The target is the transposase IS204/IS1001/IS1096/IS1165 helix-turn-helix domain-containing protein from Bacteroidota.

Target sequence: MNSTQIFEMALGLEKPWYVKEIKMDQAEGAGHGQIDIYLDFEKGHRFAGGKVYDTMERTWQHLNFFQHTCFLHARVPRVENSTGKVETVQVPWARPGSGFTLLFEAFGMLLIESEMPVNKAAGVLDIYPSVFGTSFPTGSKKPTMRTSNQG

Starting minibinder sequence: DKTVEELFKEAIKLMKEVIKEAAKKVKKSNDPDKSEYIIEQWQDINAAFGDILLSLANDDVSEEEKKKALKKHIEALKKFLKELKSQ

In silico complex, binder last:
Amino acid sequence: MNSTQIFEMALGLEKPWYVKEIKMDQAEGAGHGQIDIYLDFEKGHRFAGGKVYDTMERTWQHLNFFQHTCFLHARVPRVENSTGKVETVQVPWARPGSGFTLLFEAFGMLLIESEMPVNKAAGVLDIYPSVFGTSFPTGSKKPTMRTSNQG
Amino acid sequence: DKTVEELFKEAIKLMKEVIKEAAKKVKKSNDPDKSEYIIEQWQDINAAFGDILLSLANDDVSEEEKKKALKKHIEALKKFLKELKSQ
């Protein structure tokens, strides 16, 4: 079992998506490292039967794997549907209730259900709003943008 | 004798079960100290799992050391899951 397979399993990633590359940067003395996970889809794959029209690179911050900040990078395809309209494919790691990273979604819900103050929960998760907003219900309890700032 | 892959799949399955039970207990509990304990235990488990992922991805770590780390993590998960389910 190689490193890409390990991370594919840990993320719950399924075809056509796979881990292309992992870059690990170990911080010295800072106590804070970075993991970059590059995701891609199988060449020639047809989403909902449509041919890939083009791709656009995007980056998401994922919940931490231990003390390292984790970023996901992927080529996001657009496909031409049966009506000729070009639509962006929804990636499994960026929609609510997808099950892609169930471990992290469930953990975030655990913090919200314990009524932890939003700025404290965001600090514990070390996440940005784009990830936090896509992983949790948008109700009245939105997290604050305080993870990279002083408390 | 389970392989590294089999042990890793077992660990993932147990982590999912632990999260599910922990969320249920926190949701039903009005005791903030109990909720904080559960959250802290999960944070420790998650940190340990991150260390395991790095070890599994490191070719310099022997298969035997990989199995040992996974077995230790599985035992910790089983212990916490039992604690969560016992009232």

All structures and outcomes described here are computational predictions, and none has been tested experimentally.

The first mutant of the binder, p.Phe8Tyr/p.Ile19Thr/p.Asp51Met, is predicted to bind worse than the starting design, which serves as the baseline. On binder helix 1, Phe8 lies against target Met1, Ile6, Met9 and Ala10, and Ile19 meets target Leu103; on helix 2, Asp51 grazes target Phe66. Hydroxyls may be unwelcome at the two nonpolar sites on helix 1, but the mutant cannot be placed reliably on the target, so its contacts are unknown.

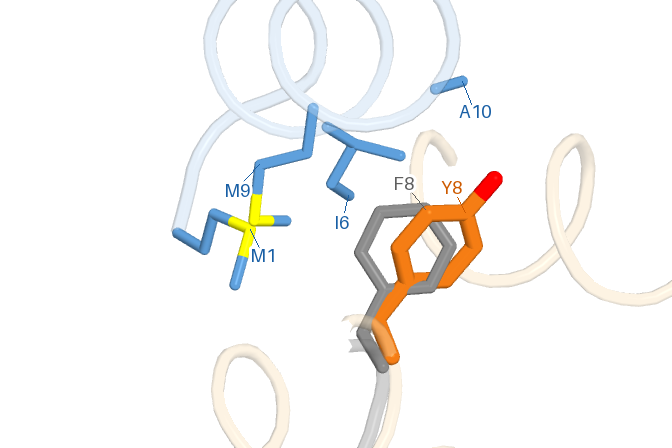
Binder p.Phe8Tyr, with the old side chain in gray, the new one in orange, and target Met1, Ile6, Met9 and Ala10 in blue. In every panel, a dashed line is a polar contact in that particular model; a bond that most other predictions lack is treated as absent in the text.

On its own, p.Ile39Val is predicted to be harmless but no help, and the baseline stays. Valine at this helix 2 position still reaches target Leu110 and Leu111, while binder Gln43 shifts from target Phe107 to Val124. The extra carbon of isoleucine appears dispensable.

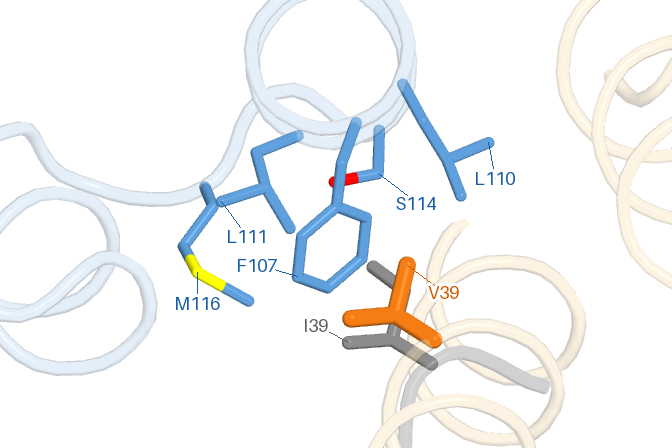
Binder p.Ile39Val among target Phe107, Leu110, Leu111, Ser114 and Met116.

The mutant p.Val26Asn/p.Ile38Met/p.Gly50Glu underperforms in silico. In the baseline, binder Val26 rests on target Leu110, Glu113 and Ser114, Gly50 skims target Phe65 and Phe66, and Ile38 has no consistent partner on the target. An amide beside a leucine or a carboxylate beside two aromatic rings could each be costly to desolvate, though there is no dependable model of this complex to check.

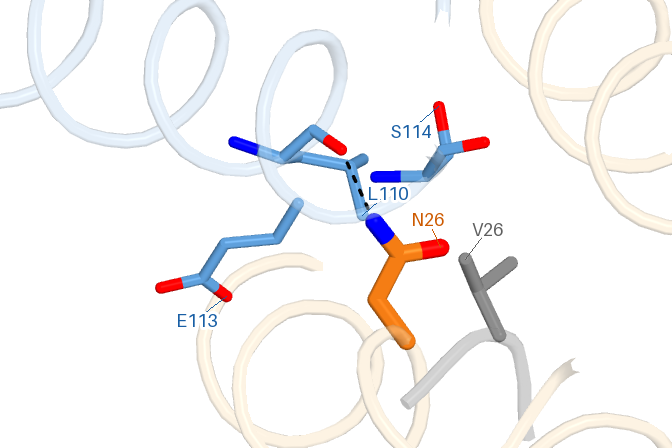
Binder p.Val26Asn beside target Leu110, Glu113 and Ser114.

With p.Asp51Asn, predicted binding is essentially unchanged, and the mutation is not kept. The neutral amide settles against target Phe66, which the aspartate only brushes. Removing the charge and closing this small gap is apparently not enough to matter.

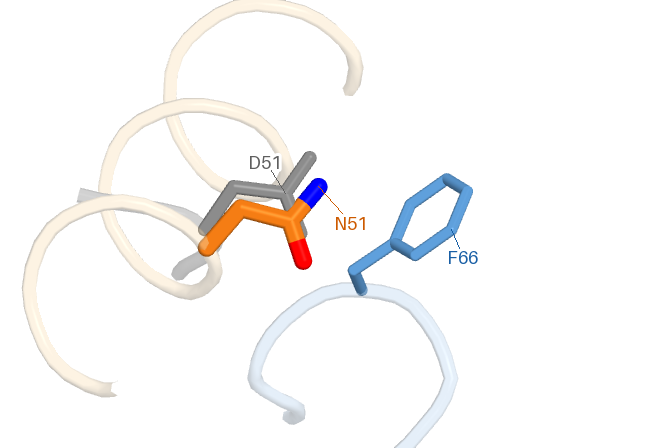
Binder p.Asp51Asn next to target Phe66.

The single mutation p.Gly50Val is predicted to impair binding. Glycine lets binder helix 2 pass close to target Phe65 and Phe66 with little contact, and with valine no convincing complex emerges. A branched, wholly nonpolar side chain may fit poorly against this target loop, where it has nothing to offer the backbone's polar groups.

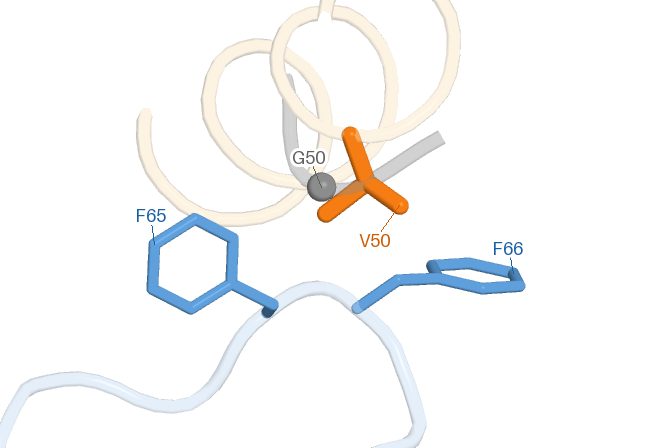
Binder p.Gly50Val facing target Phe65 and Phe66.

The combination p.Glu5Leu/p.Ala23Gly/p.Leu54Phe is disfavored by the calculation. The original contacts are modest: binder Glu5 leans on target Met1, Ala23 just reaches target Leu110 and Glu113, and Leu54 grazes target Met24. Glycine could destabilize helix 1, or the new ring could crowd its surroundings, but the mutant's placement is too uncertain to tell.

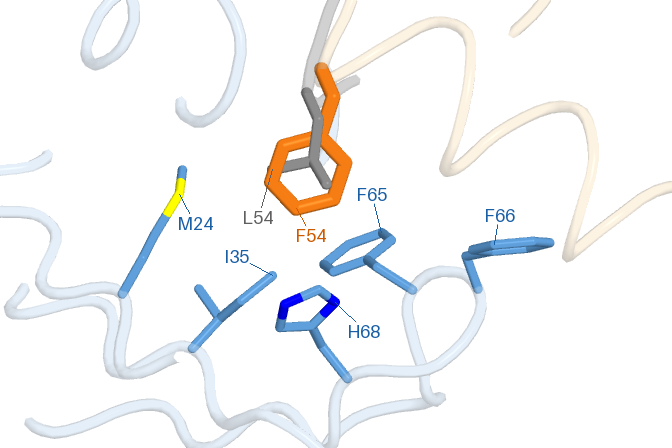
Binder p.Leu54Phe with target Met24, Ile35, Phe65, Phe66 and His68.

Next, p.Glu5Lys/p.Ser35Val/p.Ile39Phe is predicted to bind worse. It alters the binder residues that touch target Met1, Ser114 and the Leu110–Leu111 pair, respectively, and yields no trustworthy binding geometry. Since position 39 accepts both isoleucine and valine, an aromatic ring may be too bulky there, although the other mutations could contribute.

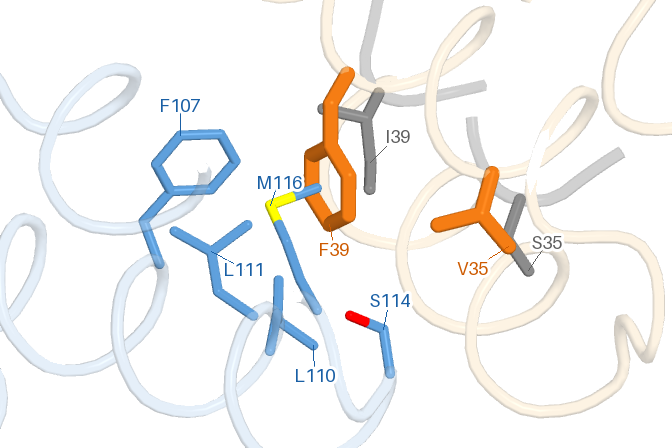
Binder p.Ser35Val/p.Ile39Phe against target Phe107, Leu110, Leu111, Ser114 and Met116.

The mutant p.Lys9Arg/p.Ile39Thr/p.Leu54Met performs about like the baseline in silico and is not carried forward. Binder Arg9 keeps the contact with target Met9, while Thr39 holds target Leu111 but lets go of Leu110. Binder Met54, Gln43 and Asp51 now rest on target Met24, Val124 and Phe66, respectively, so small gains may offset a small loss.

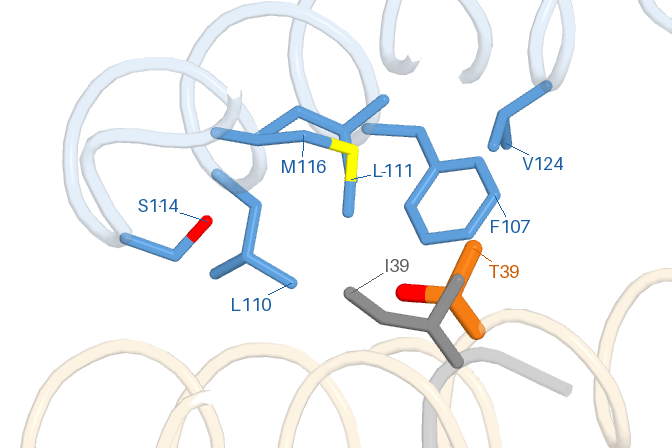
Binder p.Ile39Thr near target Phe107, Leu110, Leu111, Ser114, Met116 and Val124.

The mutation p.Ile19Phe is predicted to improve binding greatly, and this mutant becomes the baseline. Where isoleucine meets target Leu103, the phenyl ring lies across Ala106, Phe107 and Leu110, farther along the same target helix. Binder Gln43 also picks up target Val124. With only one mutation, the credit belongs to Phe19, whose broad, flat side chain probably covers this hydrophobic face more fully than isoleucine can.

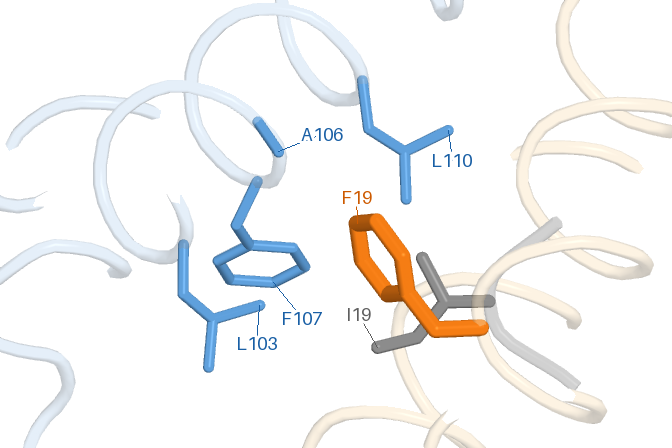
Binder p.Ile19Phe with target Leu103, Ala106, Phe107 and Leu110.

Built on the Phe19 baseline, p.Glu5Asp/p.Glu36Arg/p.Leu53Phe underperforms badly in silico. Before mutation, binder Glu5 touches target Met1, Glu36 forms a salt bridge with target Lys120, and Leu53 nestles among target Phe7, Ala10 and Phe65. The mutant has no well-defined position on the target. Charge reversal opposite the lysine and overfilling of the leucine's site are both plausible causes.

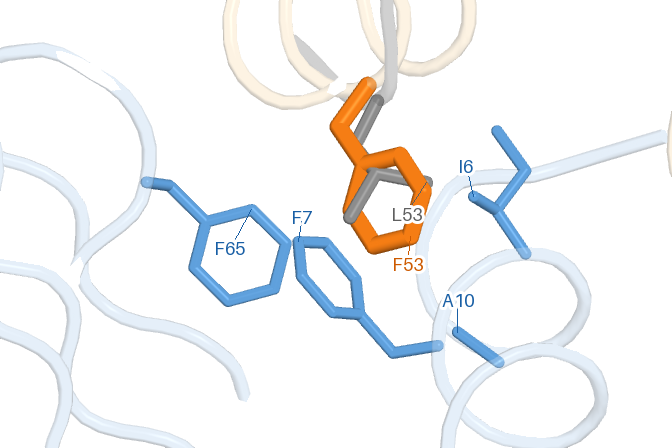
Binder p.Leu53Phe among target Ile6, Phe7, Ala10 and Phe65.

For p.Phe8Glu/p.Ala22Lys/p.Ala47Val, the prediction is much worse binding. Binder Phe8 normally covers target Met1, Ile6 and Met9, while Ala22 sits at the edge of target Leu110 and Ala47 against target Phe66. Trading an aromatic ring for a charge on a greasy patch is the obvious suspect, but the mutant cannot be positioned with confidence and the mutations are not separated.

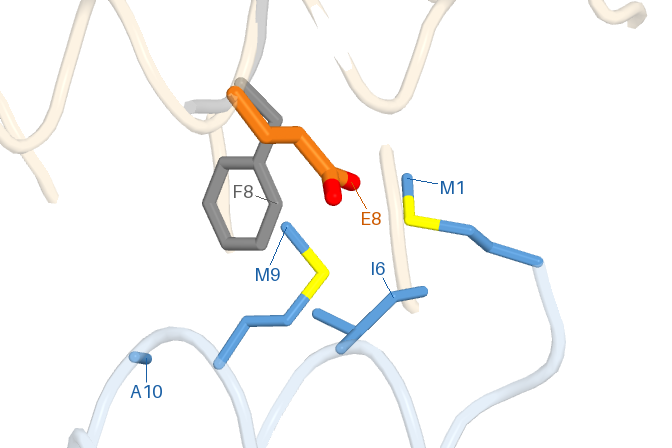
Binder p.Phe8Glu, superimposed on the baseline's pose, with target Met1, Ile6, Met9 and Ala10.

The calculation is indifferent to p.Ser35Ala, so serine stays. Alanine touches target Ser114 just as serine does, suggesting that the binder's hydroxyl adds little. Binder Val26 loses its contact with target Glu113 at no evident cost.

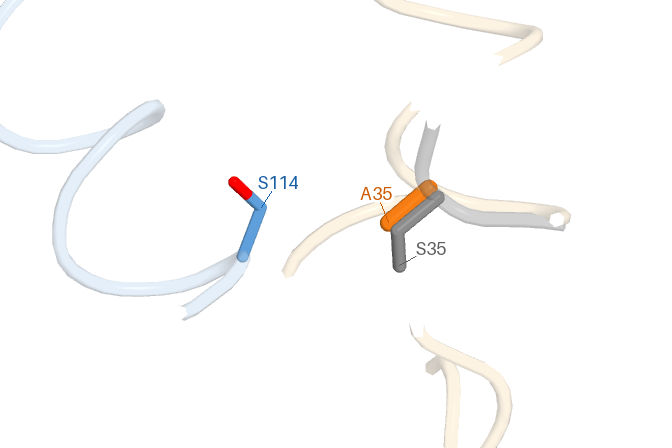
Binder p.Ser35Ala opposite target Ser114.

Together, p.Glu36His/p.Ile39Arg/p.Ala57Met are predicted to be very harmful. Binder His36 gives up the salt bridge to target Lys120, and Arg39 leaves target Leu110, Leu111 and Met116 for Ser114. Nearby, binder Val26 and Ser35 both come away from that serine. Binder Met57 does gain a hold on target Ser3, Phe7 and Met24, but this seems a poor exchange for an ion pair and a hydrophobic anchor.

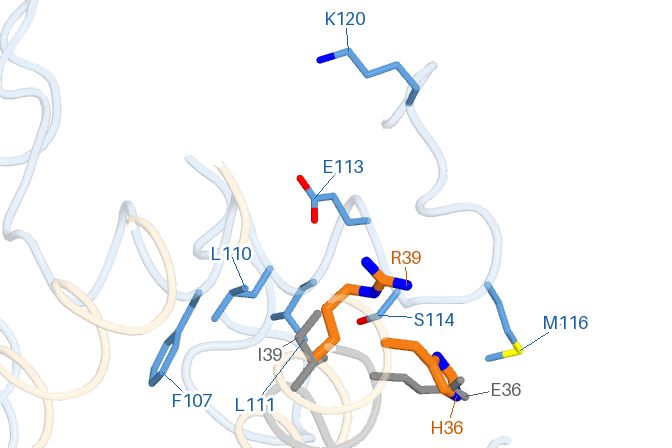
Binder p.Glu36His/p.Ile39Arg with target residues including Leu110, Leu111, Ser114, Met116 and Lys120.

The mutant p.Ile39Val/p.Glu40Leu/p.Asn46Tyr outperforms the baseline in silico, and all three mutations are carried forward. Binder Val39 retains target Leu110 and Leu111 and trades Met116 for Ser114. Leu40 takes over target Met116, whereas the glutamate had no lasting contact. Binder Asn46 only skirts target Leu63 and Asn64, but the tyrosine reaches target Leu63, Phe65, Leu103 and Gly151 and hydrogen-bonds to His62. In addition, binder Trp42 meets target Leu63, and Gln43 hydrogen-bonds to the backbone of target Val124. Because Val39 alone was neutral earlier, the gain probably comes from the added nonpolar surface of Leu40, Tyr46 or both.

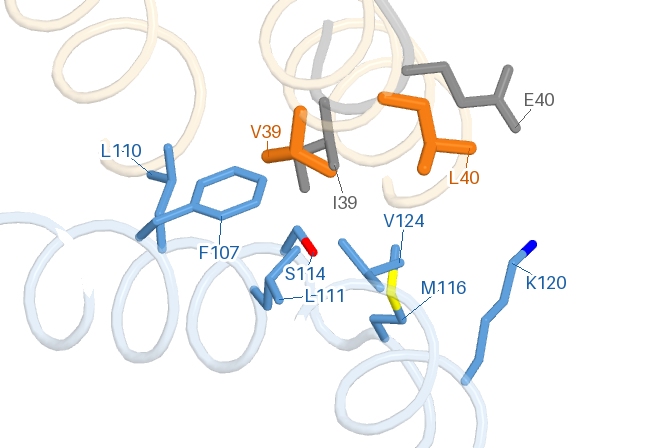
Binder p.Ile39Val/p.Glu40Leu with target residues including Leu110, Leu111, Ser114 and Met116.

Against this baseline, p.Phe8Gln/p.Pro32Asn/p.Ala57Leu is strongly disfavored by the calculation. Binder Gln8 stays on target Met9 and hydrogen-bonds to the backbone of Ile6, but lacks the ring's nonpolar contacts with Met1 and Ile6. Binder Asn32 hydrogen-bonds to target Glu115, and Leu57 spans target Ser3 and Ile6. Meanwhile, binder Leu53 loses target Phe7 and Ala10, and Gln43 loses its bond to target Val124. The new hydrogen bonds seem unable to make up for looser packing on the target's N-terminal helix.

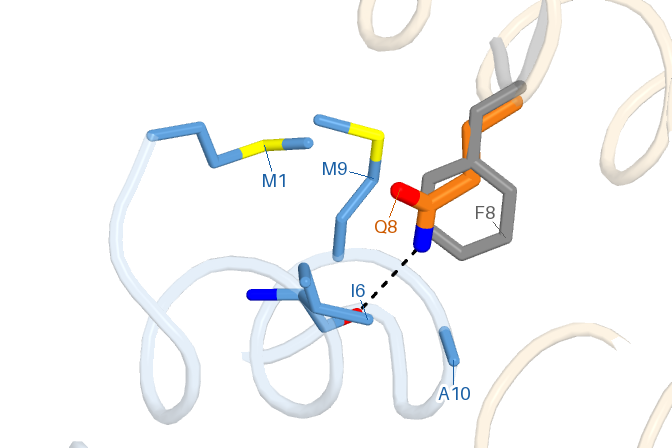
Binder p.Phe8Gln beside target Met1, Ile6, Met9 and Ala10.

On helix 2, p.Ala47Lys/p.Gly50Thr/p.Asp51Arg is predicted to be helpful, and the set joins the baseline. Binder Lys47 and Arg51 keep their predecessors' contact with target Phe66, and long cationic side chains generally suit an aromatic ring. Binder Thr50 sits against target Phe65 and hydrogen-bonds to the backbone of Phe66. That bond may explain why threonine is accommodated where the similarly shaped valine was not, although the surrounding sequence also differs and no mutation is isolated here. Elsewhere, binder Leu53 gains target Ile6, the Ala57 backbone hydrogen-bonds to target Ser3, and Tyr46 releases target Phe65.

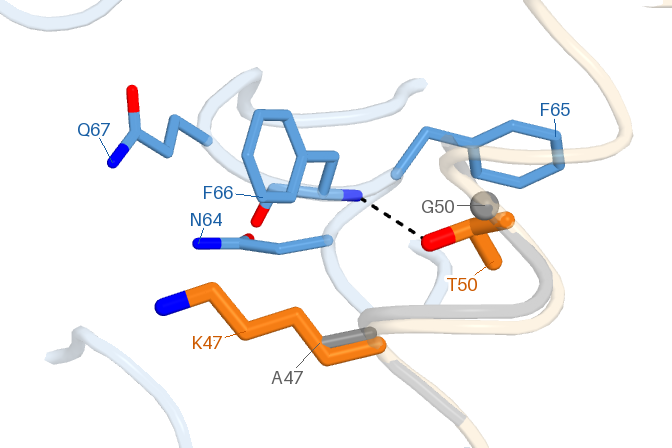
Binder p.Ala47Lys/p.Gly50Thr along target Asn64, Phe65, Phe66 and Gln67.

The mutant p.Phe8Asn/p.Tyr46Lys/p.Leu53Ile is predicted to bind far worse. It disturbs several hydrophobic sites at once: binder Phe8 on target Met1, Ile6 and Met9, Tyr46 on target Leu63 and Leu103, and Leu53 on target Ile6, Ala10 and Phe65. No reliable complex is obtained. Replacing both aromatic rings with polar groups is a likely cause, and the branching of isoleucine may also matter.

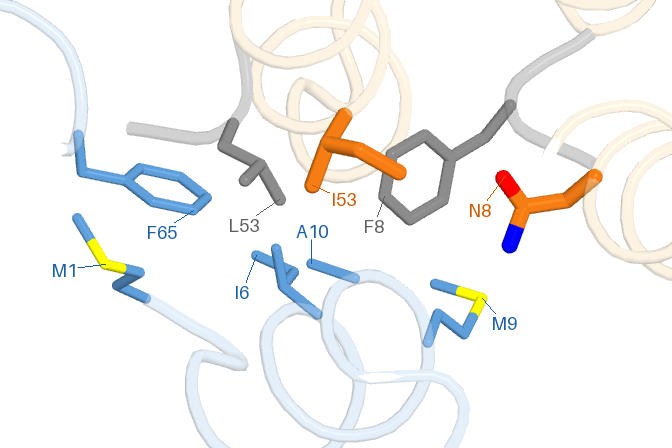
Binder p.Phe8Asn/p.Leu53Ile with target Met1, Ile6, Met9, Ala10 and Phe65.

Introducing p.Glu5Lys/p.Gln43Glu/p.Lys47Asn makes little difference in silico, and the baseline stands. Binder Lys5 keeps target Met1 and adds Met9. Binder Glu43 still touches target Val124 but loses the backbone hydrogen bond and target Phe107, while Asn47 largely withdraws from target Phe66. The contacts of binder Tyr46 with target Leu103 and the Ala57 hydrogen bond also disappear. These interactions are either minor or balanced by the gains, which include binder Lys27 on target Glu113.

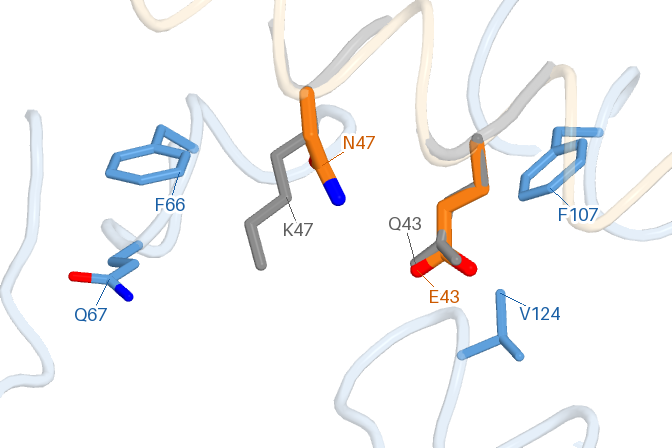
Binder p.Gln43Glu/p.Lys47Asn near target Phe66, Gln67, Phe107 and Val124.

The combination p.Phe8Ser/p.Glu36Pro/p.Val39Met is predicted to impair binding. Binder Ser8 scarcely reaches the patch that phenylalanine covers. Pro36 touches target Ser114 but forfeits target Met116 and the salt bridge to Lys120. Binder Met39 keeps both target leucines and extends to Phe107, while Val26 slips off target Leu110. The lost ring and ion pair are reasonable explanations, leaving the effect of methionine itself unresolved.

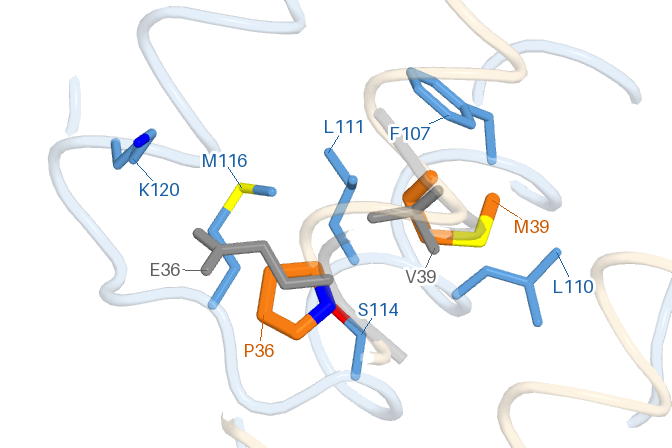
Binder p.Glu36Pro/p.Val39Met with target Phe107, Leu110, Leu111, Ser114, Met116 and Lys120.

The best design overall is p.Ile19Phe/p.Ile39Val/p.Glu40Leu/p.Asn46Tyr/p.Ala47Lys/p.Gly50Thr/p.Asp51Arg. It is predicted to bind far better than the starting design, and its interface is modelled with confidence.

Final sequence: DKTVEELFKEAIKLMKEVFKEAAKKVKKSNDPDKSEYIVLQWQDIYKAFTRILLSLANDDVSEEEKKKALKKHIEALKKFLKELKSQ

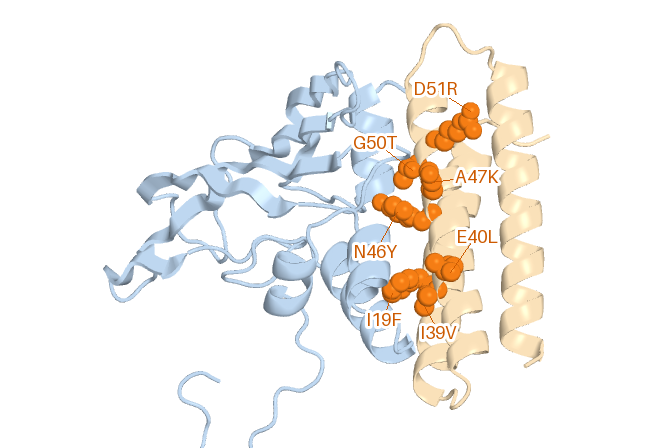
The whole final complex, with the target in pale blue, the binder in pale orange and the side chains that differ from the start as orange spheres.

The predictions favor a binder that covers three largely hydrophobic areas of this target. On the stretch from target Leu103 to Met116, the clearest preference is for phenylalanine at binder position 19, the only mutation shown to help on its own. Beside it, the favored design has a compact aliphatic residue at 39, valine at 26 and leucine at 40, with glutamate at 36 pairing with target Lys120. On the target's N-terminal helix, the predictions favor keeping binder Phe8 and Leu53: every mutant that replaces either underperforms, although each also carries other mutations. At the target loop from Leu63 to Phe66, they favor tyrosine at binder position 46, threonine at 50 to bond with the backbone, and long basic side chains at 47 and 51, all supported only in combinations.

Binder positions 5, 9, 35, 43, 47 and 54 tolerate at least some substitution. The calculation disfavors valine at 50 and, with less certain attribution, polar or charged replacements at 8, loss of the acid at 36, and phenylalanine or arginine at 39. Added hydrogen bonds appear worthwhile when the hydrophobic packing around them is preserved.